# Mutational analysis of a nanobody designed against a Salmonella phage tape measure protein

The starting design was a 122-residue nanobody (VHH), modelled against a largely helical surface of a phage tail length tape measure family protein from Salmonella enterica. The target sequence may represent a single domain.

Target sequence: HVLSLSYAGKTTGQLNAMAKSLAGNGVTQHDAAGVLAQVVGSGAFTGQAVAMVSRTAARMQENVGQSVDETIRQFKRLRDDPVNAAKELD

Starting nanobody: QVQLQESGGGLVQAGGSLRLSCAASGTIFNIYLTGWYRQAPGKERELVASIFGDGSTKYADSVKGRFTISRDNAKNTVYLQMNSLKPEDTAVYYCAVLYVTVTRGLSLSGYWGQGTQVTVSS

This is the structural model for those sequences.
């Protein structure tokens, strides 16, 4: 479990503010914080992509019960294999 | 509805440079991946370069070190700087924008431009 190490460069206030901004539309701040921790802890995304992936993961979890890990894998596939992603549009 | 307008193509001598632009207009939404693809006559469309929401990039092996993709979010525009052009780079270049929506599940959607011709003479 590397969650605490992943947060070493951020204050608790910064992380709470991110979680608050992700909450809404049926997603509580507590659940958003959990999703954010998983996305940050994965190490797969940086910058504005963290918020984008976390918001999507929280909504997928709430709406259809999809795990955060599966949403992370979907975004990694889009990023890492754009040829197949483009083919999947049809 | 998003509309994509490519520009910057044309005829150039081998060793030369071109910069392609892809300006997006229309409905405002989050863009997750933007890319440049190309298609030479008789060949399948192939990825040239892509840029993801966090700025990370991916390139085809055949263009690494010669082509650079970049993005100006304020202008909703993606660029492809093509240096050291070779005759084998001759193709129609297409801009594509891919984005994700949450409906019944995670859905992938996208738009293609009409293409711009790049011709590299020897």
């Amino acid at each position: 479990h590397v969650l605490s190490l992943s947060y070493a460069g951020k204050t608790t206030g910064q992380l709470n503010a991110m979680a608050k901004s992700l909450a809404g539309n049926g997603v509580t701040q507590h659940d958003a914080a959990g999703v954010l921790a998983q996305v940050v802890g994965s190490g797969a995304f940086t910058g504005q992509a963290v918020a984008m992936v976390s918001r999507t993961a929280a909504r997928m979890q709430e709406n259809v019960g999809q795990s955060v890990d599966e949403t992370i894998r979907q975004f990694k596939r889009l990023r890492d294999d754009p040829v197949n992603a483009a083919k999947e549009l049809d | 509805q998003v509309q994509l307008q490519e520009s910057g193509g044309g005829l150039v001598q081998a060793g030369g440079s071109l910069r392609l632009s892809c300006a997006a207009s229309g409905t405002i939404f989050n863009i997750y991946l933007t890319g440049w693809y190309r298609q030479a006559p008789g060949k399948e469309r192939e990825l040239v370069a892509s840029i993801f929401g966090d700025g990370s990039t991916k390139y085809a092996d055949s263009v690494k070190g010669r082509f650079t993709i970049s993005r100006d979010n304020a202008k909703n525009t993606v660029y492809l700087q093509m240096n050291s052009l070779k005759p084998e780079d001759t193709a129609v270049y297409y801009c594509a924008v891919l984005y994700v929506t949450v409906t019944r599940g995670l859905s992938l959607s996208g738009y293609w431009g009409q293409g711009t011709q790049v011709t590299v003479s020897s």

Residues are numbered sequentially along each chain, without an antibody numbering scheme. All structures and binding outcomes were computed, and none was measured.

All three binder CDRs contributed to the starting interface. Y32 and L33 of CDR1 and F52 of CDR2 gathered around target M52, F75 and L78, while CDR3 extended from target M60 to L89. Binder framework residues Y37, L47 and W112 covered target P82, V83 and A86. Each trial introduced mutations into the best binder so far, termed the incumbent, and was compared with it.

## 1. F52M and R104L

Binder F52 lay against target F45, M52, F75, L78 and R79, whereas R104 only grazed target V64. The variant underperformed the incumbent in silico and could not be placed reliably. Loss of a well-surrounded aromatic ring is a plausible cause, although the two mutations were not separated.

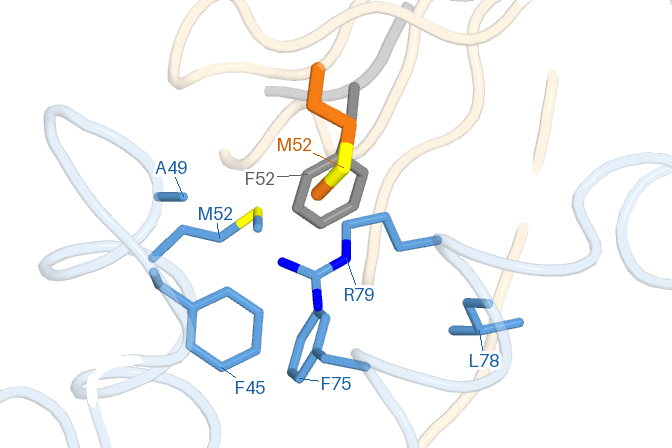
Binder F52M near target F45, M52, F75, L78 and R79, with the old side chain in gray, the new one in orange and target residues in blue. Here and below, any dashes link polar atoms that lie close in one sampled model; only those that persist from model to model count as bonds in the text.

## 2. F52W and G110Y

The same phenylalanine was enlarged, and a tyrosine replaced G110, which had marginal contact with target L89. This pair also underperformed, yielding no dependable pose. Both mutations added bulk, which the starting interface may have been unable to accommodate.

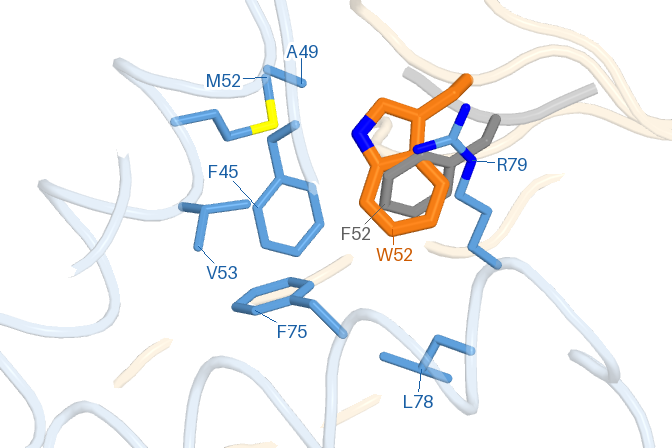
Binder F52W among target F45, M52, F75, L78 and R79.

## 3. Y32V and F52W

F52W was next combined with a smaller residue in place of Y32, which rested on target M52 and F75. The variant performed about as well as the incumbent, which was retained. V32 contacted target F75 and L78, W52 met L78 and R79, and binder N30 gained a hydrogen bond to target R55, while binder L33 lost target L78. Valine may have made room for tryptophan, redistributing contacts without net benefit.

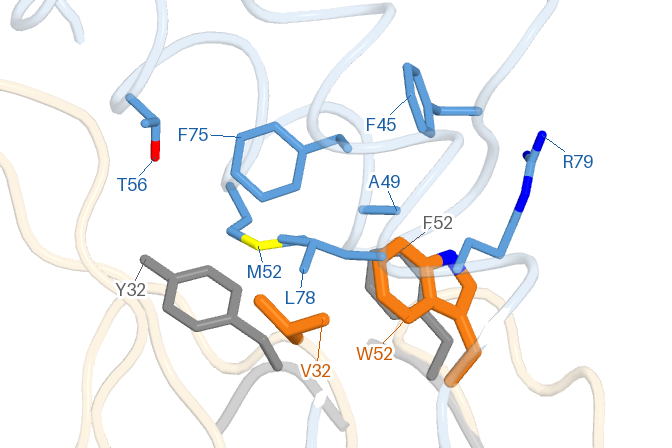
Binder Y32V and F52W with target M52, F75, L78 and R79.

## 4. L33P and T34N

Binder L33 sat against target L78 and P82; its neighbour T34 had no persistent target contact. In silico, the double mutant underperformed. Its placement was uncertain, but proline restricts the backbone and removes an amide hydrogen, so it may have distorted the end of CDR1.

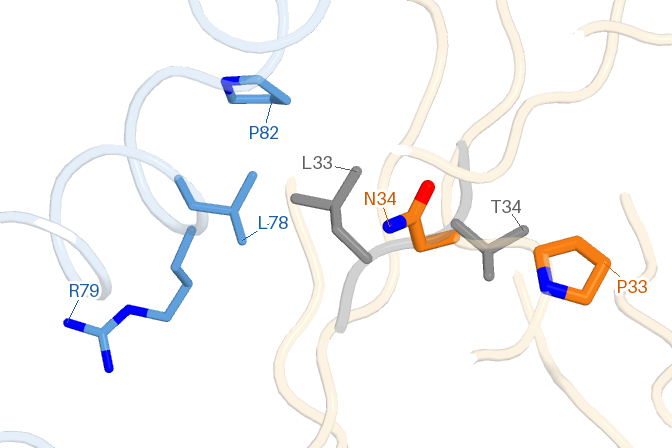
Binder L33P and T34N, laid onto the earlier design's pose, beside target L78, R79 and P82.

## 5. L33F and F52L

These mutations exchanged the side chains of two binder residues that shared target L78 as a partner. The incumbent outperformed the resulting variant, for which no reliable binding mode emerged. Since overall composition was unchanged, the location of the aromatic ring appeared to matter.

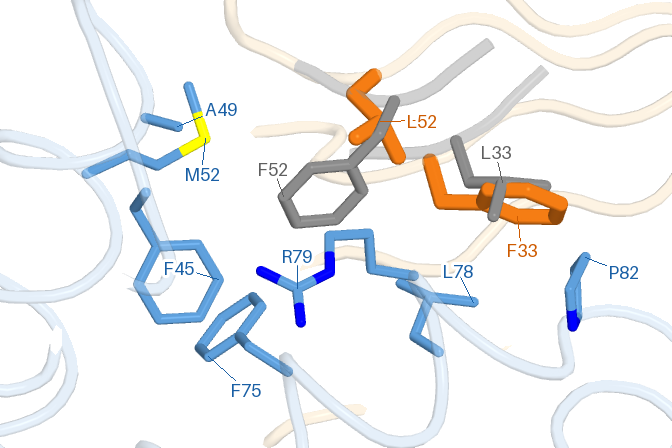
Binder L33F and F52L with target F75, L78, R79 and P82.

## 6. D54N

Binder D54, in CDR2, touched target A49. Replacing its carboxylate with a neutral amide gave a design that underperformed and lacked a well-defined pose. This suggests a role for the charge or hydrogen-bonding pattern of aspartate, though the contact with alanine does not explain it.

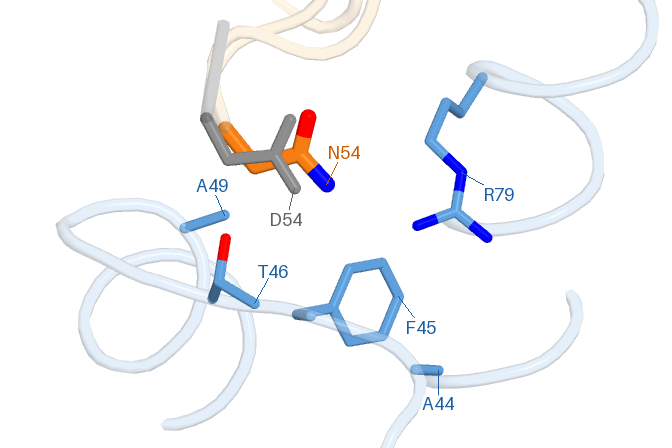
Binder D54N, laid onto the earlier design's pose, near target T46, A49 and R79.

## 7. L108A and G110L

In CDR3, L108 contacted target A85 and L89, and G110 lay at the fringe of L89. Moving the leucine two positions along outperformed the starting design by a wide margin in silico, and the variant became the incumbent.

The pose shifted, with A108 settling against target L78 and A86, and L110 against V83. Binder Y32 gained a hydrogen bond to the target F75 backbone and a contact with R79, and binder D54 formed a hydrogen bond to target T46. In exchange, binder L33 left target L78, and target P82 lost its contact with binder L47 and its backbone hydrogen bond with Y37. The small alanine may have let CDR3 reseat while leucine covered a neighbouring nonpolar surface, but neither mutation was tested alone.

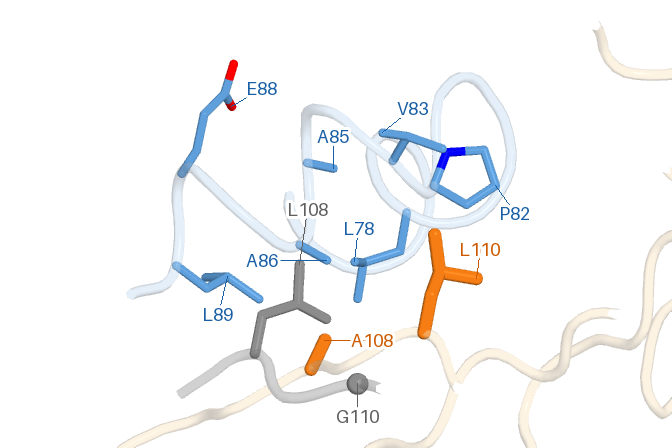
Binder L108A and G110L with target L78, V83, A85, A86 and L89.

## 8. F52W

In the shifted pose, binder F52 leaned on target R79. Tryptophan, introduced here on its own, underperformed. W52 kept R79 and reached target F75, and binder V102 gained target M60, so lost contacts did not account for the result. The larger ring may have fitted less comfortably despite touching more of the target.

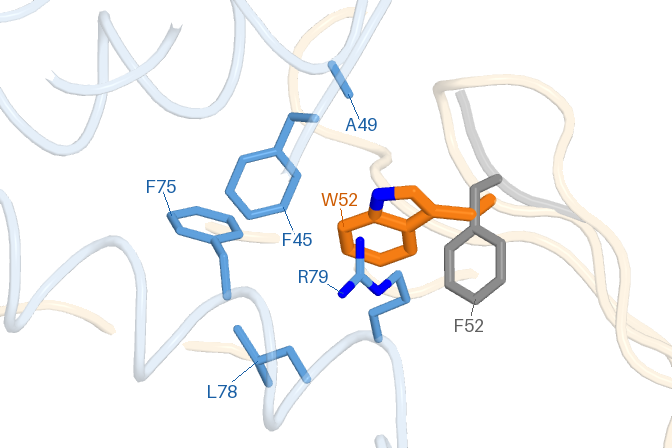
Binder F52W beside target F45, F75, L78 and R79.

## 9. L106F and L110I

Binder L106 contacted target M60, Q74 and L89, and L110 covered target V83. The variant roughly matched the incumbent and was not carried forward. F106 additionally reached target T56, F75 and L78, I110 added P82, and binder V100 met target M52. These positions seemed to tolerate other large hydrophobic residues, although the broader coverage brought no predicted gain.

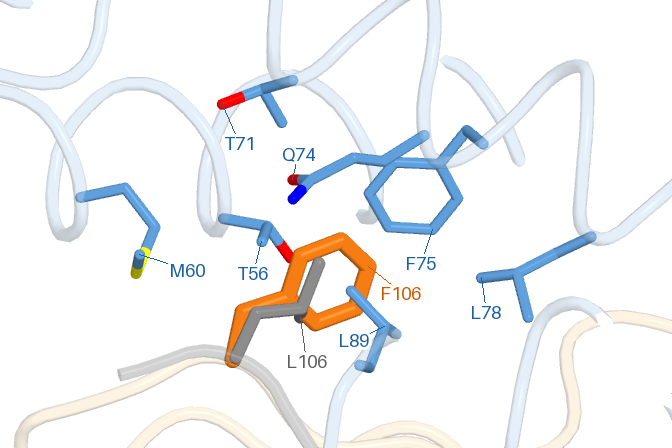
Binder L106F among target T56, M60, Q74, F75, L78 and L89.

## 10. L33F and V102G

Binder L33 now rested on target P82, and V102 on target T56 and R59. Together, the mutations underperformed severely. F33 retained P82, but G102 only skimmed target T56, R59 and M60; binder L98 also lost target P82, while W112 gained target V83. Glycine probably removed useful packing and loosened CDR3, though a cost from F33 could not be excluded.

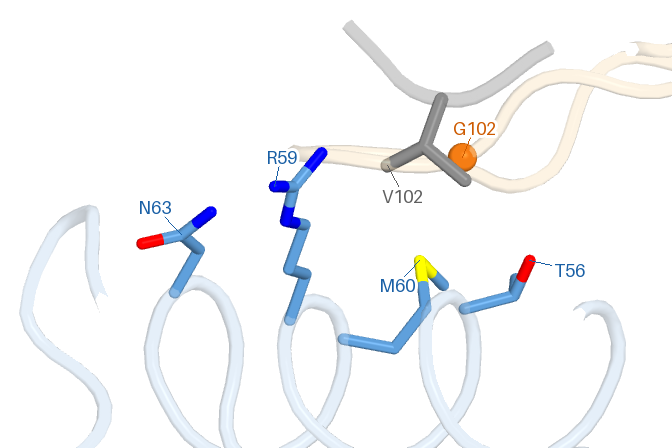
Binder V102G facing target T56, R59, M60 and N63.

## 11. F52E and R104V

Binder F52 lay against target R79, while R104 brushed target M60, N63 and V64. Performance in silico was essentially unchanged, and the incumbent stayed. E52 formed a salt bridge with R79, the V104 backbone hydrogen-bonded to N63, and binder V102 gained M60. The cost of desolvating glutamate may have offset the new charge pair. Position 52 apparently did not require an aromatic ring in this pose.

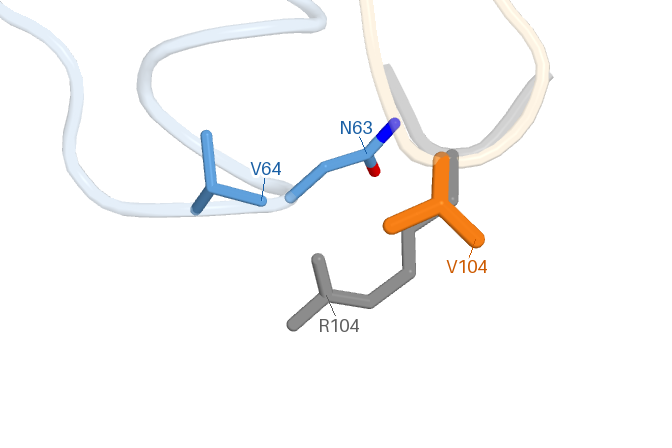
Binder R104V next to target N63 and V64.

## 12. L98F and L106I

Both leucines were CDR3 contacts, L98 with target L78 and P82, and L106 with target M60, Q74 and L89. The incumbent far outperformed this variant, which had no trustworthy pose. A rigid ring at 98 or branching near the backbone at 106 may have spoiled the fit, even though both positions remained hydrophobic.

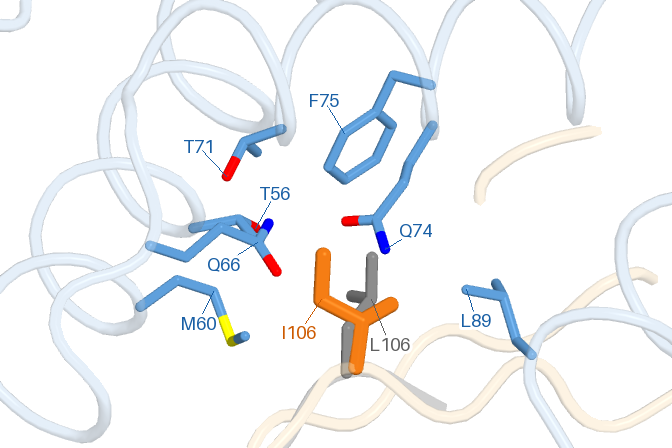
Binder L106I with target M60, Q74, F75 and L89.

## 13. F52H and Y99T

Histidine replaced F52, the partner of target R79, and threonine replaced Y99, which made no consistent target contact. The pair outperformed the incumbent in silico and was carried forward. H52 still lay against R79, T99 remained without a steady partner, and binder L98 lost target P82. The contacts did not explain the gain. A smaller, more polar ring may suit the surroundings of the arginine, or T99 may have influenced CDR3 conformation.

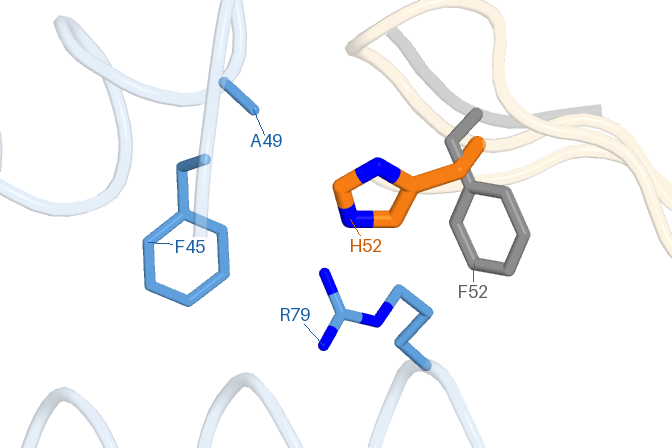
Binder F52H with target F45, A49 and R79.

## 14. V102D and L110F

Binder V102 abutted target T56 and R59, and L110 sat on target V83. The variant underperformed by a large margin. This occurred although D102 formed a hydrogen bond to T56 and a salt bridge with R59, and F110 contacted target P82 and V83. The backbone hydrogen bond from binder T103 to target N63 was lost. Partly burying a carboxylate may have cost more than its polar contacts returned, or F110 may have been too bulky.

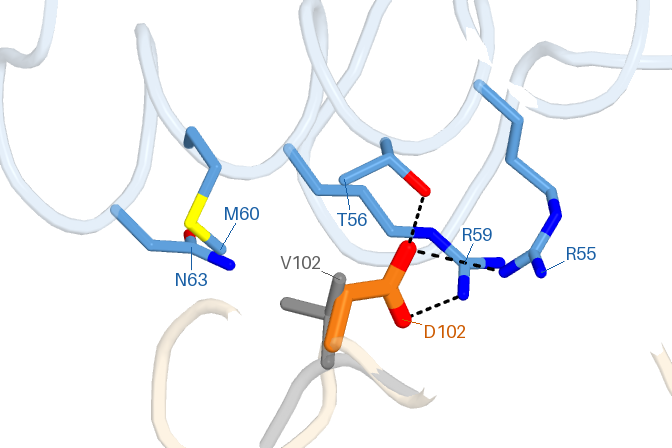
Binder V102D near target T56, R59, M60 and N63.

## 15. N30L and V100S

Binder N30 made only glancing contact with target M52, whereas V100 pressed against target F75. In silico, the mutant greatly underperformed, and its position on the target was unresolved. A small hydroxyl side chain is a poor substitute for valine against a phenyl ring, making V100S the likelier, though unproven, cause.

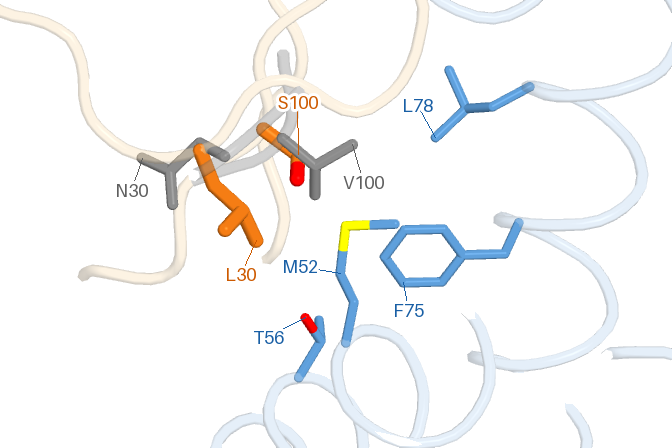
Binder N30L and V100S with target M52, T56, F75 and L78.

## 16. G53V

Binder G53, in CDR2, scarcely reached target Q48 and A49. Valine outperformed glycine, and this single mutant became the incumbent. The new side chain packed against A49, and binder L98 regained target P82. Binder D54 lost its packing against target T46, and K58 lost its hydrogen bond to the target D80 backbone. Filling the space beside the alanine methyl group plausibly outweighed these losses.

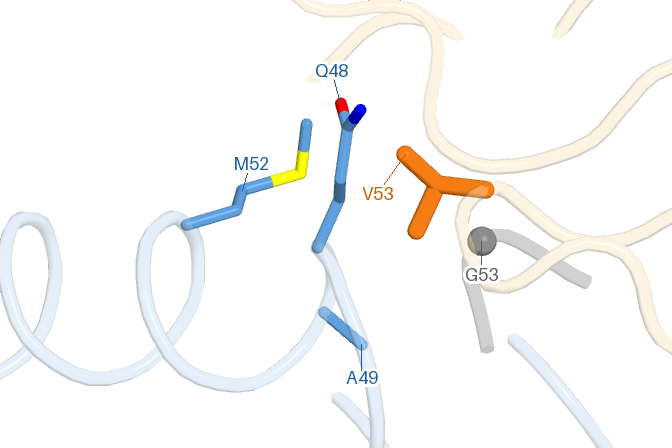
Binder G53V beside target Q48, A49 and M52.

## 17. Y32F and V102I

Binder Y32 lay among target M52, F75, L78 and R79 and hydrogen-bonded to the F75 backbone; V102 contacted target T56, R59 and M60. The combination underperformed in silico. F32 preserved the ring contacts but lacked the hydrogen bond, and I102 lost M60, although binder V100 gained target M52 and L106 gained target F75. The missing hydroxyl, a poorer fit at 102, or both could be responsible.

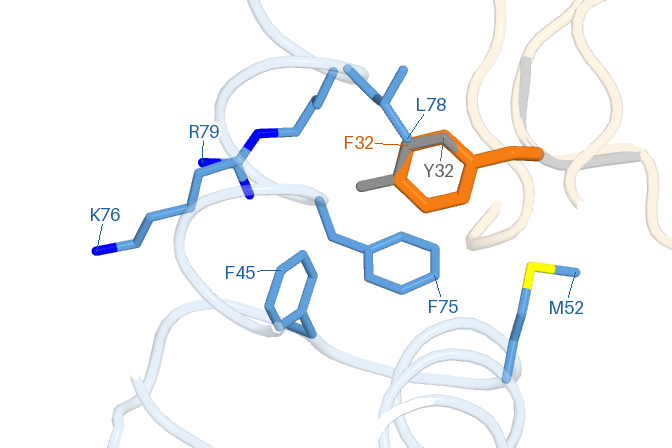
Binder Y32F among target M52, F75, L78 and R79.

## 18. L33P and V53I

Binder L33 touched target R79 and P82, and binder V53 rested on target A49. This variant underperformed heavily and gave no credible pose. As in trial 4, proline may have disturbed CDR1, but it again came with a second mutation, and isoleucine might have crowded A49.

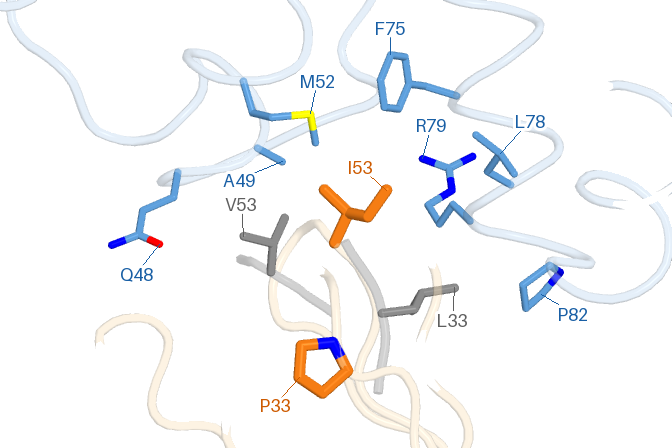
Binder L33P and V53I with target A49, L78, R79 and P82.

## 19. N30S

Binder N30 lay at the interface edge, just within reach of target M52. Serine performed on a par with asparagine and was not adopted. S30 was similarly peripheral, and binder L98 lost target P82. The result was consistent with a minor role for this side chain.

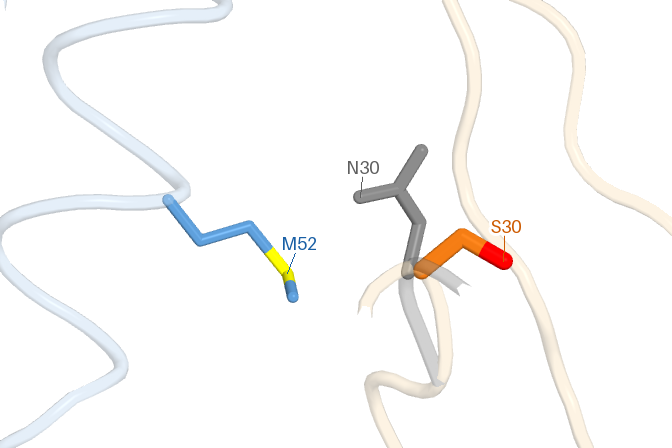
Binder N30S near target M52.

## Final design and interface preferences

The best design was the incumbent from trial 16, carrying F52H, G53V, Y99T, L108A and G110L. It far outperformed the starting nanobody in silico, and its interface was predicted with confidence.

Final nanobody: QVQLQESGGGLVQAGGSLRLSCAASGTIFNIYLTGWYRQAPGKERELVASIHVDGSTKYADSVKGRFTISRDNAKNTVYLQMNSLKPEDTAVYYCAVLTVTVTRGLSASLYWGQGTQVTVSS

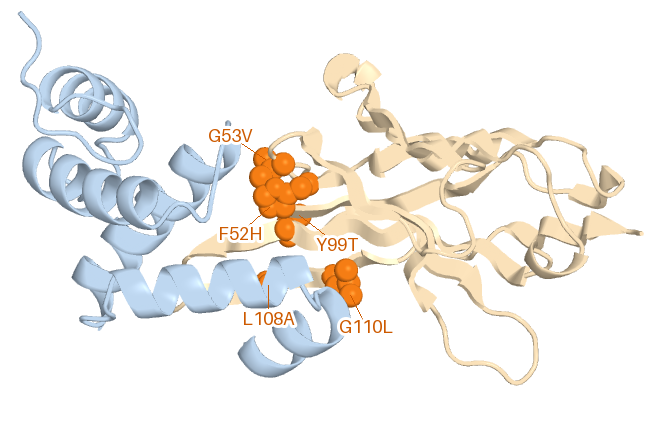
The final complex, with the target in pale blue, the binder in pale orange and side chains that differ from the start as orange spheres.

The predictions favored a closely fitted hydrophobic surface over target F75, L78 and P82. It was supplied by leucines at binder positions 33 and 98, valine at 100, and tyrosine at 32, which also hydrogen-bonded to the target F75 backbone. Further along CDR3, they favored valine at 102 against target T56, R59 and M60, with leucine or phenylalanine accepted at 106. Binder T103 and R104 added backbone hydrogen bonds to target N63. The largest gain came from pairing a small residue at 108, facing target L78 and A86, with leucine at 110, which joined binder Y37 and W112 on target V83.

In CDR2, the predictions favored valine at 53 against target A49 and aspartate at 54 beside target T46. Histidine at 52, against target R79, was preferred in combination with binder T99.

Tryptophan at 52 and asparagine at 54 were each disfavored alone. Paired mutations argued less directly against proline or phenylalanine at 33, loss of the hydroxyl at 32, extra bulk at 98, serine at 100, and glycine or aspartate at 102. Added contacts and salt bridges did not by themselves signal better predicted binding, which appeared to depend more on matching side-chain size and polarity to each site.